Matching a Nanobody to a Greasy, Acid-Edged Surface on a Listeria Methyltransferase

The target is 3-demethylubiquinone-9 3-methyltransferase from Listeria, and the sequence shown may be a single domain of it. The binder is a nanobody, which reaches its target mainly through three loops, CDR1, CDR2 and CDR3. Every structure and every binding effect described here is computed from structure-based predictions; none has been measured.

The site sets a mixed chemical problem. Nonpolar and aromatic target residues, among them Val32, Phe42, Met44, Ile54, Phe66 and Phe71, lie close to acidic ones such as Glu36, Asp51 and Asp69. A binder must cover the greasy patches without burying unpaired charge, and answer the acids where it can. Residues are numbered sequentially along each chain, not by an antibody scheme.

Target sequence: MAKLYSYLSYTNAKEALAYYEKVFGATKIVRVPVGEEQAEAFGMEKEHLEDTTIHASFTILGAELFCSDNFKGDLINGNQIWLMLDVNSEDEEAARKADMFFERVQDSGTVDVTMPYVEQFWGGKMGQFVDQYGIGWMLHSQPYSKLEN
Starting binder sequence: QVQLVESGGGLVQAGGSLRLSCAASGRITGNVFNGWFRQAQGKEREFVATISSKNGYTYYTNSVKGRFTISRDDATNTVYLQMNSLKPEDTAIYYCAALIVTFDERTYKRTSKEYWGQGTQVTVSS

This is the structural model for those sequences.
């Protein structure tokens, strides 16, 4: 059984993680820099290598994501893939956290809100924005009791 | 796999110049840093210069700043060390190195691994 994860690339993932922590309320941030095991062996100063991120994990609204620095030439932003955070609207605490999350991101002034997070006909909400790195996000809520049958 | 091959070493008089080359072979998709290190007889290996594949920033040990220049040609996967104003204390075996992002099969996470060349001798006579 496979799982699918978003693996994001940044010019500087260390800085992006700080941004997501401050603005998105990201938690459970674990970063693996270059040179963790090489600094002693090479006699090089650790901070000389530490700014580069080869792998990291972080969590937004309970969803785990991964990222790293980009090592494959220039970063190219596209419009074919958006990241959707899905929340159970029947879970009062989750729904409140989702409302607060969108408000926090919107009020930060760092994103382009392309659809405000408002109620929809299916009993939940939908909103969309593009963050300062060009990543497209959707926040979606729906009654989970209606999904399985 | 990555294989690194140094060239350009040799004997040179103090004040002279040499250019070292490090050619990489194999499939390289996750190169993070390239560097030159050196080891004088009876001493530990020391960092000389590195270049970041991410942003092109270069770093030098203090004793070579202003005299050595590291560069990279992405089209040929070749790293260079231009060594000017050479001094007898620069005498050493020079190693090129690459830090490559790889995949840890046990954890299914990206990690890094260093690859080293066999070294090329540089001897600076007074």
């Amino acid at each position: 059984m496979a799982k699918l994860y978003s693996y994001l690339s940044y010019t500087n993932a260390k800085e992006a993680l700080a941004y997501y922590e401050k603005v998105f309320g990201a938690t459970k941030i674990v970063r693996v820099p270059v040179g963790e095991e090489q600094a002693e062996a090479f006699g090089m100063e650790k901070e000389h290598l530490e700014d580069t991120t080869i792998h990291a994990s972080f969590t937004i609204l309970g969803a785990e994501l991964f990222c790293s620095d980009n090592f494959k030439g220039d970063l190219i932003n596209g419009n074919q893939i958006w990241l959707m955070l899905d929340v159970n609207s029947e879970d009062e605490e989750a729904a409140r956290k989702a409302d607060m999350f969108f408000e926090r991101v919107q009020d930060s002034g760092t994103v382009d809100v392309t659809m405000p997070y408002v109620e929809q006909f299916w009993g939940g909400k939908m909103g969309q924005f593009v963050d300062q790195y060009g990543i497209g996000w959707m926040l979606h809520s729906q009654p989970y009791s209606k999904l399985e049958n | 796999q990555v294989q690194l091959v140094e060239s350009g070493g040799g004997l040179v008089q103090a004040g002279g110049s040499l250019r070292l080359s490090c050619a990489a072979s194999g499939r390289i998709t996750g190169n993070v840093f390239n560097g030159w290190f050196r080891q004088a007889q009876g001493k530990e290996r020391e960092f000389v210069a590195t270049i970041s594949s991410k942003n092109g920033y270069t770093y030098y040990t203090n004793s070579v700043k202003g005299r050595f220049t590291i560069s990279r040609d992405d089209a040929t996967n070749t790293v260079y060390l231009q060594m000017n104003s050479l001094k007898p204390e620069d005498t050493a075996i020079y190693y090129c190195a690459a830090l490559i992002v790889t995949f840890d099969e046990r954890t299914y996470k990206r990690t890094s691994k260093e690859y080293w060349g066999q070294g090329t001798q540089v001897t600076v006579s007074s």

In the starting model, binder Leu99 and Glu114 in CDR3 lie against target Gln38 and Phe42. Binder Lys54 in CDR2 forms a salt bridge with target Asp69, and binder Arg110 in CDR3 reaches target Tyr7, His55 and Ser68. This design is the first current lead.

1. The first round makes four swaps: F33A in CDR1, Y57S in CDR2, and S112D and K113Y in CDR3. In the current lead, Phe33 packs against target Leu49, Tyr57 has no steady partner, Ser112 grazes Gln38 and Ile54, and Lys113 grazes Gln38. Predicted affinity falls, and the lead stays as it is. The model does not place the new side chains reliably, so their contacts cannot be read. One plausible factor is that alanine is too small to replace the phenylalanine's nonpolar contact, but the four swaps are not separated.

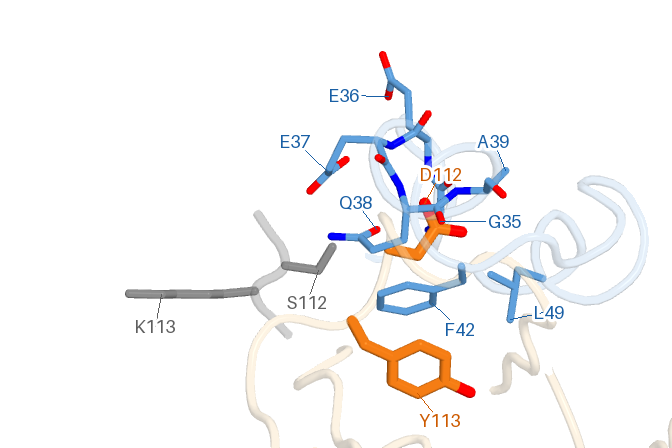
Close-up of S112D and K113Y laid onto the earlier design's pose, with old side chains gray, new ones orange and target residues, including Gln38, Ala39 and Phe42, blue. These views use one predicted model apiece and draw its polar contacts as dashes; the discussion ignores those that don't recur across predictions.

2. The next round combines T29P and N31R in CDR1, K54P in CDR2 and R110Y in CDR3. Thr29 and Asn31 only skim target Lys72 and Phe71. Lys54 holds its salt bridge to Asp69, while Arg110 packs on Tyr7 and His55 and hydrogen-bonds to Ser68. With these swaps, computed binding goes down and the lead is kept. No dependable contacts emerge for the replacements. Proline carries no charge, so losing the partner of Asp69 probably contributes.

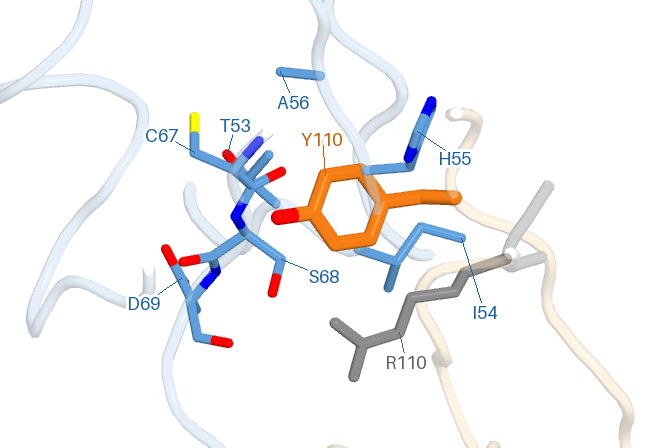
Close-up of R110Y laid onto the earlier design's pose, with target residues including Ile54, His55, Ser68 and Asp69.

3. Four swaps come together here: V32I and F33Y in CDR1, and K54F and Y59L in CDR2. Val32 packs on target Phe71, Phe33 on Leu49, Lys54 on its salt-bridge partner Asp69, and Tyr59 lightly meets His48. The outcome is a fall in predicted affinity, leaving the lead unchanged. The new positions are too uncertain to interpret. As in round 2, a neutral side chain at 54 cannot pair with the acid, which may be part of the cost.

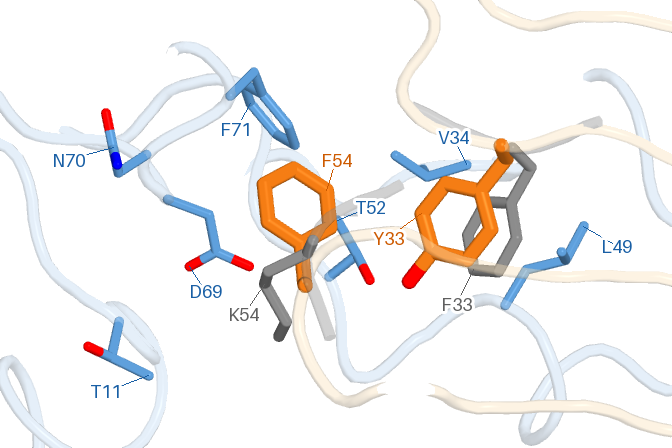
Close-up of F33Y and K54F laid onto the earlier design's pose, with target residues including Leu49, Asp69 and Phe71.

4. A single swap, F103Y, changes the middle of CDR3. Phe103 has no lasting contact with the target in the current lead. Computed binding drops, so Phe103 remains. The swap adds only a hydroxyl group to the ring, and with the new side chain not confidently placed, the contacts offer no explanation.

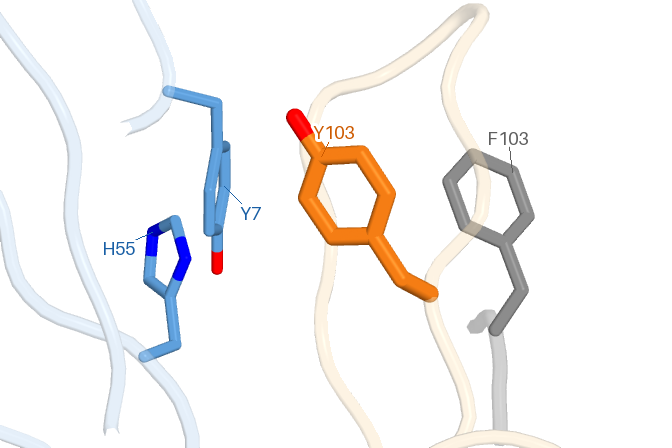
Close-up of F103Y laid onto the earlier design's pose, with target residues Tyr7 and His55.

5. This round joins S52L in CDR2 with F103Y and E105F in CDR3. None of the three original residues has a steady target contact. Predicted affinity rises, and all three swaps enter the current lead. Leu52 now lightly touches target Met44 and Thr52, Tyr103 and Phe105 still lack steady partners, and Leu99 gives up its contact with Phe42. A nonpolar side chain beside Met44 may help. The gain belongs to the group, since F103Y alone does not produce it in round 4.

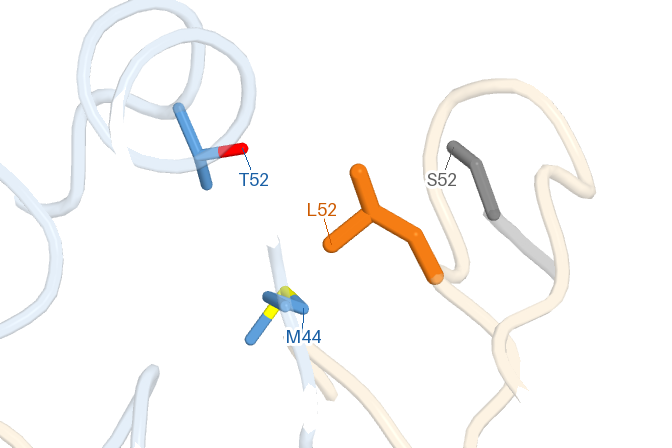
Close-up of S52L, with target residues Met44 and Thr52.

6. One swap, S112R, is made near the end of CDR3, where Ser112 packs on target Ile54. The modelled complex weakens, and Ser112 is retained. Arginine's placement is not trustworthy enough to assign contacts. Its bulk and positive charge probably suit this spot beside a nonpolar isoleucine less well than a small serine.

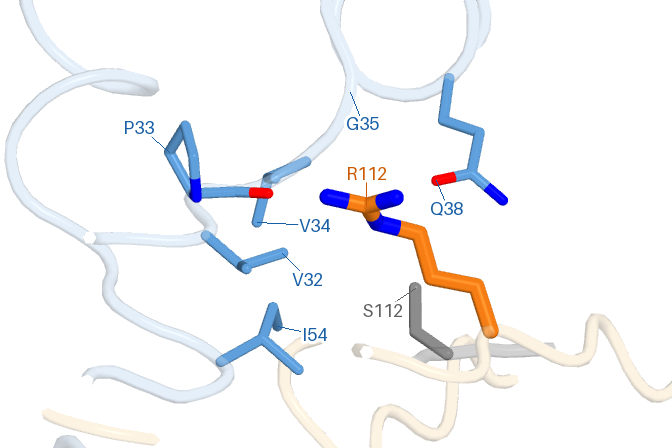
Close-up of S112R laid onto the earlier design's pose, with target residues including Pro33, Gln38 and Ile54.

7. T29S in CDR1 is combined with R110P and S112R in CDR3. Thr29 brushes target Lys72, Arg110 hydrogen-bonds to Tyr7 and packs on Tyr7 and His55, and Ser112 packs on Ile54. Again computed binding goes down, and none of the swaps is kept. Ser29 still brushes Lys72, and Pro110 keeps only His55. Arg112 packs on Ile54 and gains a hydrogen bond to the backbone of Pro33. Elsewhere, Phe33 loses Val34 and Thr50 loses Phe42. The added hydrogen bond evidently does not offset the other changes in the prediction.

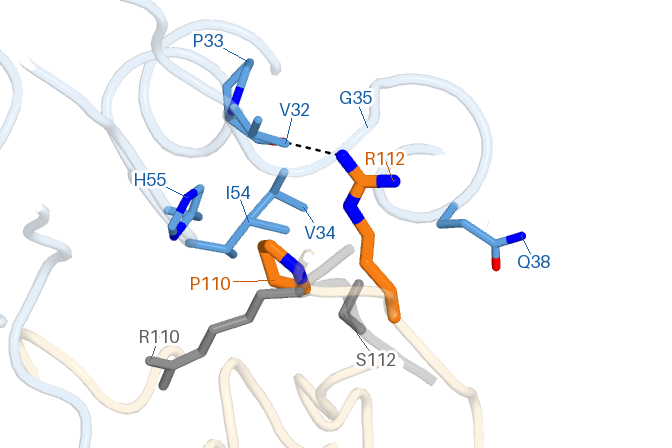
Close-up of R110P and S112R, with target residues including Pro33, Ile54 and His55.

8. R110P is now made alone. Arg110 begins with its hydrogen bond to target Tyr7 and its packing on Tyr7 and His55. Predicted affinity goes up, and Pro110 joins the current lead. It packs on Val32 instead. Binder Lys54 adds a salt bridge with Asp51, and Leu99 gains Ala39 and Phe42, while Phe33 loses Val34. An uncharged, compact side chain is likely a better match for Val32 than arginine.

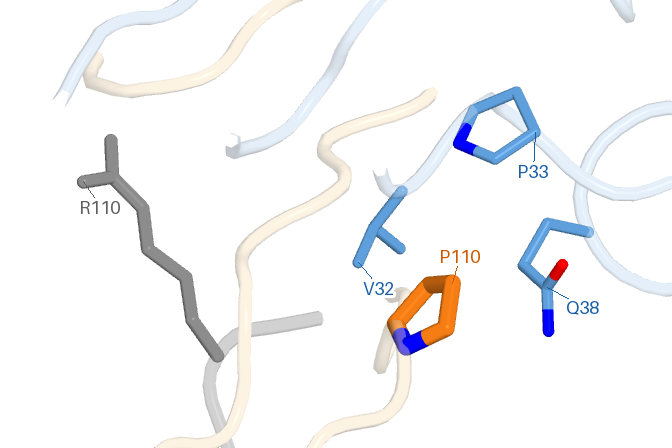
Close-up of R110P, with the old binder laid onto the new pose and target residues Val32, Pro33 and Gln38.

9. The swap is F33V in CDR1. Phe33 now packs on target Ala39, Phe42 and Met44. In the prediction, binding becomes weaker, so the phenylalanine stays. Val33 keeps Phe42 and Met44 but no longer reaches Ala39. The smaller side chain, with less nonpolar surface to offer, is a reasonable explanation.

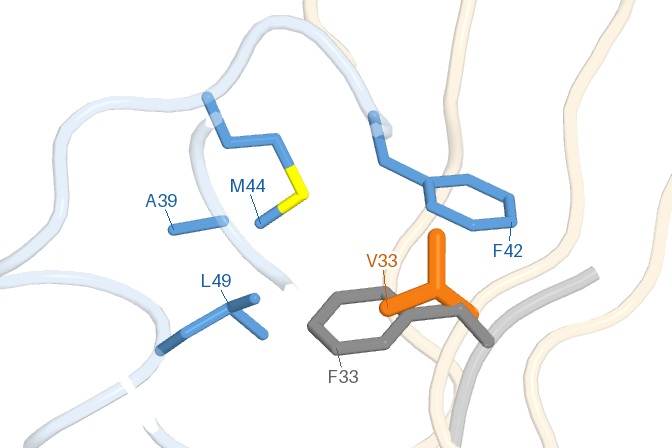
Close-up of F33V, with target residues Ala39, Phe42, Met44 and Leu49.

10. L52F and Y57F in CDR2 are joined by L99Q and F105Y in CDR3. Leu52 grazes target Thr52, Tyr57 packs on His48, Leu99 on Gln38, Ala39 and Phe42, and Phe105 on His55 and Phe66. Predicted affinity falls sharply, and the lead is unchanged. None of the new side chains is located with confidence. Putting a polar glutamine where leucine meets Ala39 and Phe42 is a likely contributor, though the round cannot isolate it.

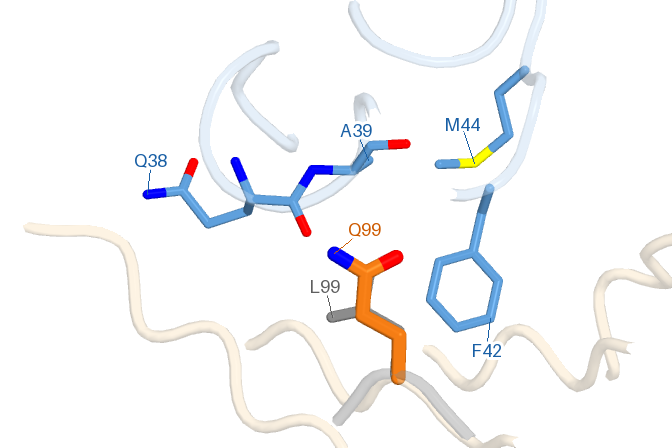
Close-up of L99Q laid onto the earlier design's pose, with target residues Gln38, Ala39, Phe42 and Met44.

11. T102G is the only swap, in CDR3, where Thr102 makes slight contact with target Ile54. Computed binding goes down by a large margin, and Thr102 is kept. Gly102 preserves that slight contact, and Phe33 even gains Val34. The listed contacts therefore do not account for the loss.

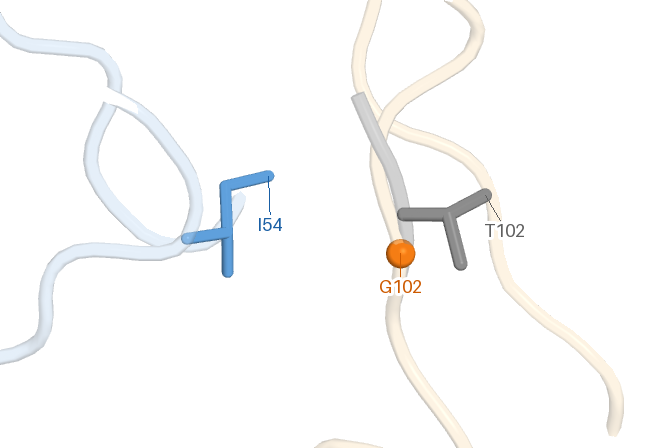
Close-up of T102G, with target residue Ile54.

12. Three swaps span the loops: F33K in CDR1, K54Y in CDR2 and Y103M in CDR3. Phe33 packs on target Ala39, Phe42 and Met44. Lys54 forms salt bridges with Asp51 and Asp69, hydrogen-bonds to the backbone of Asp51, and packs on Asp69 and Phe71. Tyr103 packs on Val32 and His55. A steep drop in predicted affinity follows, and the lead stands. The replacements have no reliable placement. The likely trouble is charge in the wrong places: lysine arrives among nonpolar residues at 33 and disappears from beside two acids at 54.

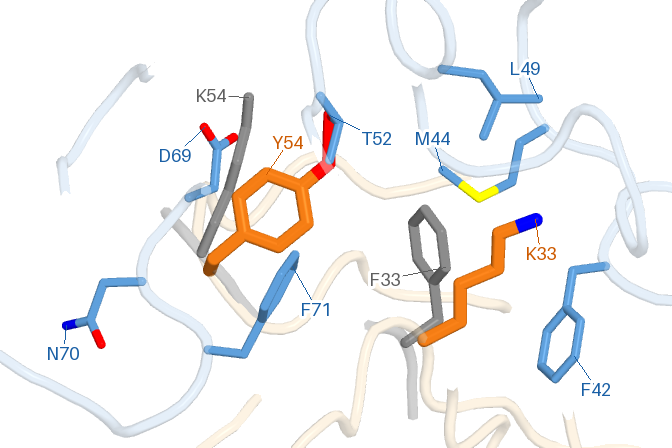
Close-up of K54Y and F33K, with target residues including Phe42, Met44, Asp69 and Phe71.

13. L52F in CDR2 is tried with A97Q, F105S and P110A in CDR3. Leu52 skims target Thr52, Ala97 packs on Phe42, Phe105 on His55 and Phe66, and Pro110 on Val32. The combination is predicted to bind far more weakly, and nothing is carried forward. The new contacts cannot be resolved. Serine lacks the aromatic ring that phenylalanine presents to His55 and Phe66, which may explain some of the loss.

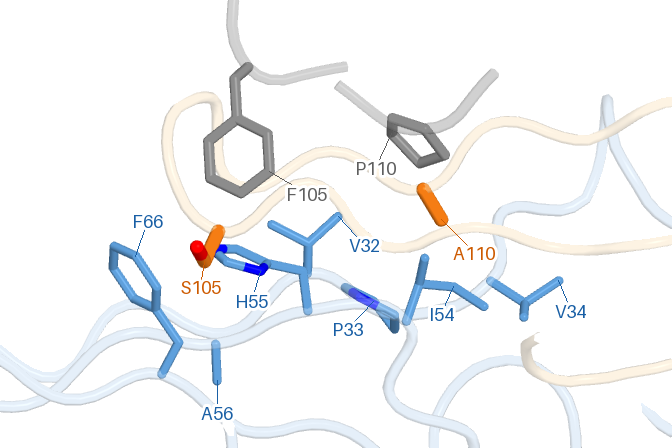
Close-up of F105S and P110A laid onto the earlier design's pose, with target residues including Val32, His55 and Phe66.

14. T29S, F33V and N34T in CDR1 are paired with I100N in CDR3. Thr29 and Ile100 have no steady target contact, Phe33 packs on Ala39, Phe42 and Met44, and Asn34 barely reaches Phe42. Predicted affinity rises, and all four swaps enter the lead. Val33 keeps Phe42 and Met44, Ser29 skims Lys72, and neither Thr34 nor Asn100 has a steady partner. Nearby, Val32 gains Met44, Tyr59 gains Gly43 and Pro110 gains Glu36, while Phe37 loses Ala41 and Ser112 loses its packing on Gln38. Because F33V alone lowers the prediction in round 9, the benefit seems to depend on its companions; which ones remains unknown.

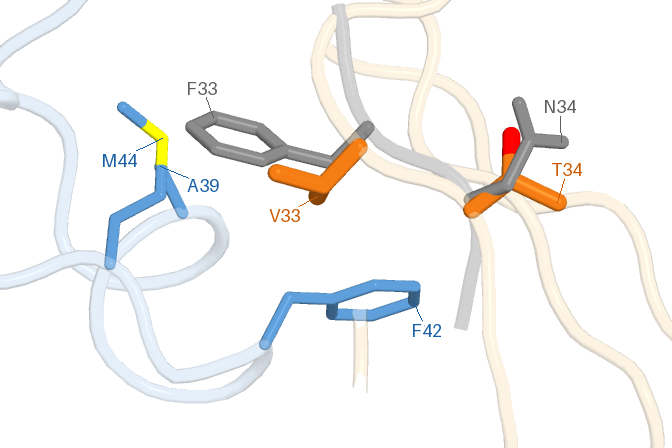
Close-up of F33V and N34T, with target residues Ala39, Phe42 and Met44.

15. The swaps are G30N and V33A in CDR1, Y57S in CDR2 and S112D in CDR3. Gly30 grazes target Phe71, Val33 packs on Phe42 and Met44, Tyr57 packs on His48, and Ser112 hydrogen-bonds to Gln38. Computed binding falls steeply, and the lead is retained. Ala33 keeps only Met44, while Asn30 and Ser57 have no steady contact. Asp112 keeps its hydrogen bond and also packs on Gln38. Val32 loses Met44, Leu99 loses Ala39, and a close approach between the two chains' Asp74 residues disappears. Smaller side chains at 33 and 57 probably leave too little contact.

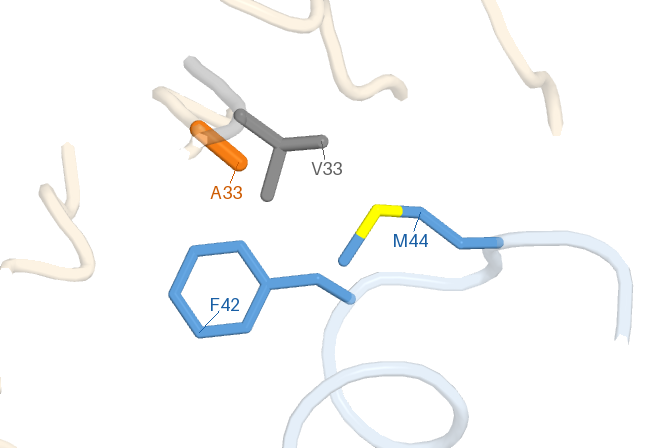
Close-up of V33A, with target residues Phe42 and Met44.

16. N31V is made alone in CDR1, where Asn31 lightly touches target Phe71. Predicted affinity is essentially unchanged, and Asn31 stays in the lead. Val31 makes the same light contact, so the polarity of this side chain seems to matter little here.

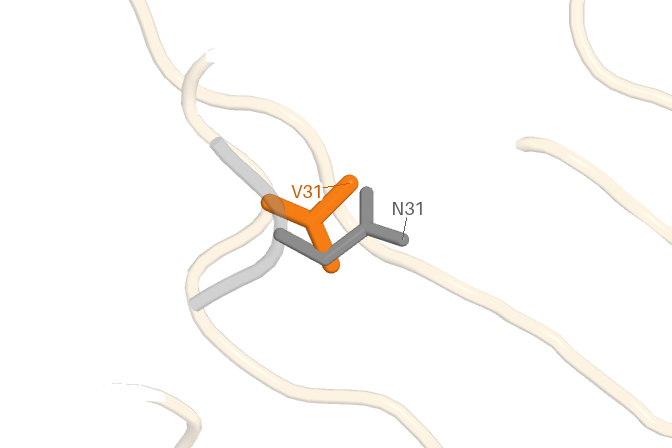
Close-up of N31V, with no target residue near enough to be drawn.

The overall best is the lead from round 14, predicted to bind far better than the starting design, with moderate confidence in its modelled interface. It carries T29S, F33V, N34T, S52L, I100N, F103Y, E105F and R110P.

Final binder sequence: QVQLVESGGGLVQAGGSLRLSCAASGRISGNVVTGWFRQAQGKEREFVATILSKNGYTYYTNSVKGRFTISRDDATNTVYLQMNSLKPEDTAIYYCAALNVTYDFRTYKPTSKEYWGQGTQVTVSS

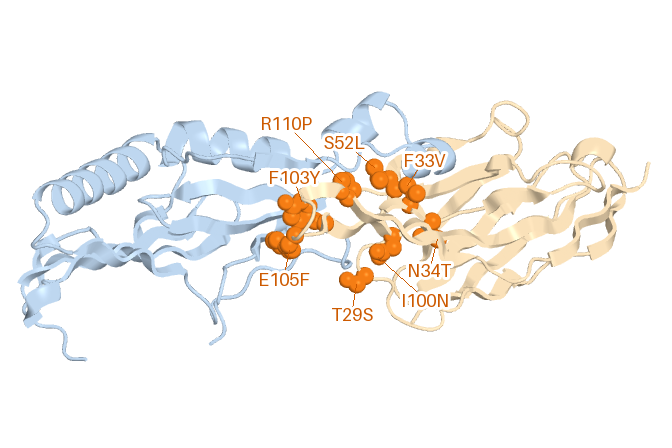
The whole final complex, target pale blue and binder pale orange, with side chains that differ from the start shown as orange spheres.

What this target wants, as far as the predictions go, is a nonpolar surface with one well-placed positive charge. That charge is binder Lys54, between target Asp51 and Asp69. Proline, phenylalanine and tyrosine there all appear in losing rounds, though always alongside other swaps.

Around Phe42, the predictions favor nonpolar side chains: Leu99, a small Ala97, and valine at 33. Valine is favored only with its round 14 companions, and alanine, tyrosine and lysine at 33 occur only in losing groups. Leu52 arrives in a winning group, while phenylalanine there appears in two that lose heavily. Aromatic residues suit 57, beside His48, and 105, beside His55 and Phe66, though even the close substitutes Y57F and F105Y fall in a losing group.

The clearest single-swap lessons lie in CDR3. Proline is favored over arginine at 110, threonine over glycine at 102, and serine over arginine at 112. Position 31 tolerates either asparagine or valine. What the predictions advise against is removing Lys54's charge, placing polar or charged groups against Phe42, and adding bulk at 112.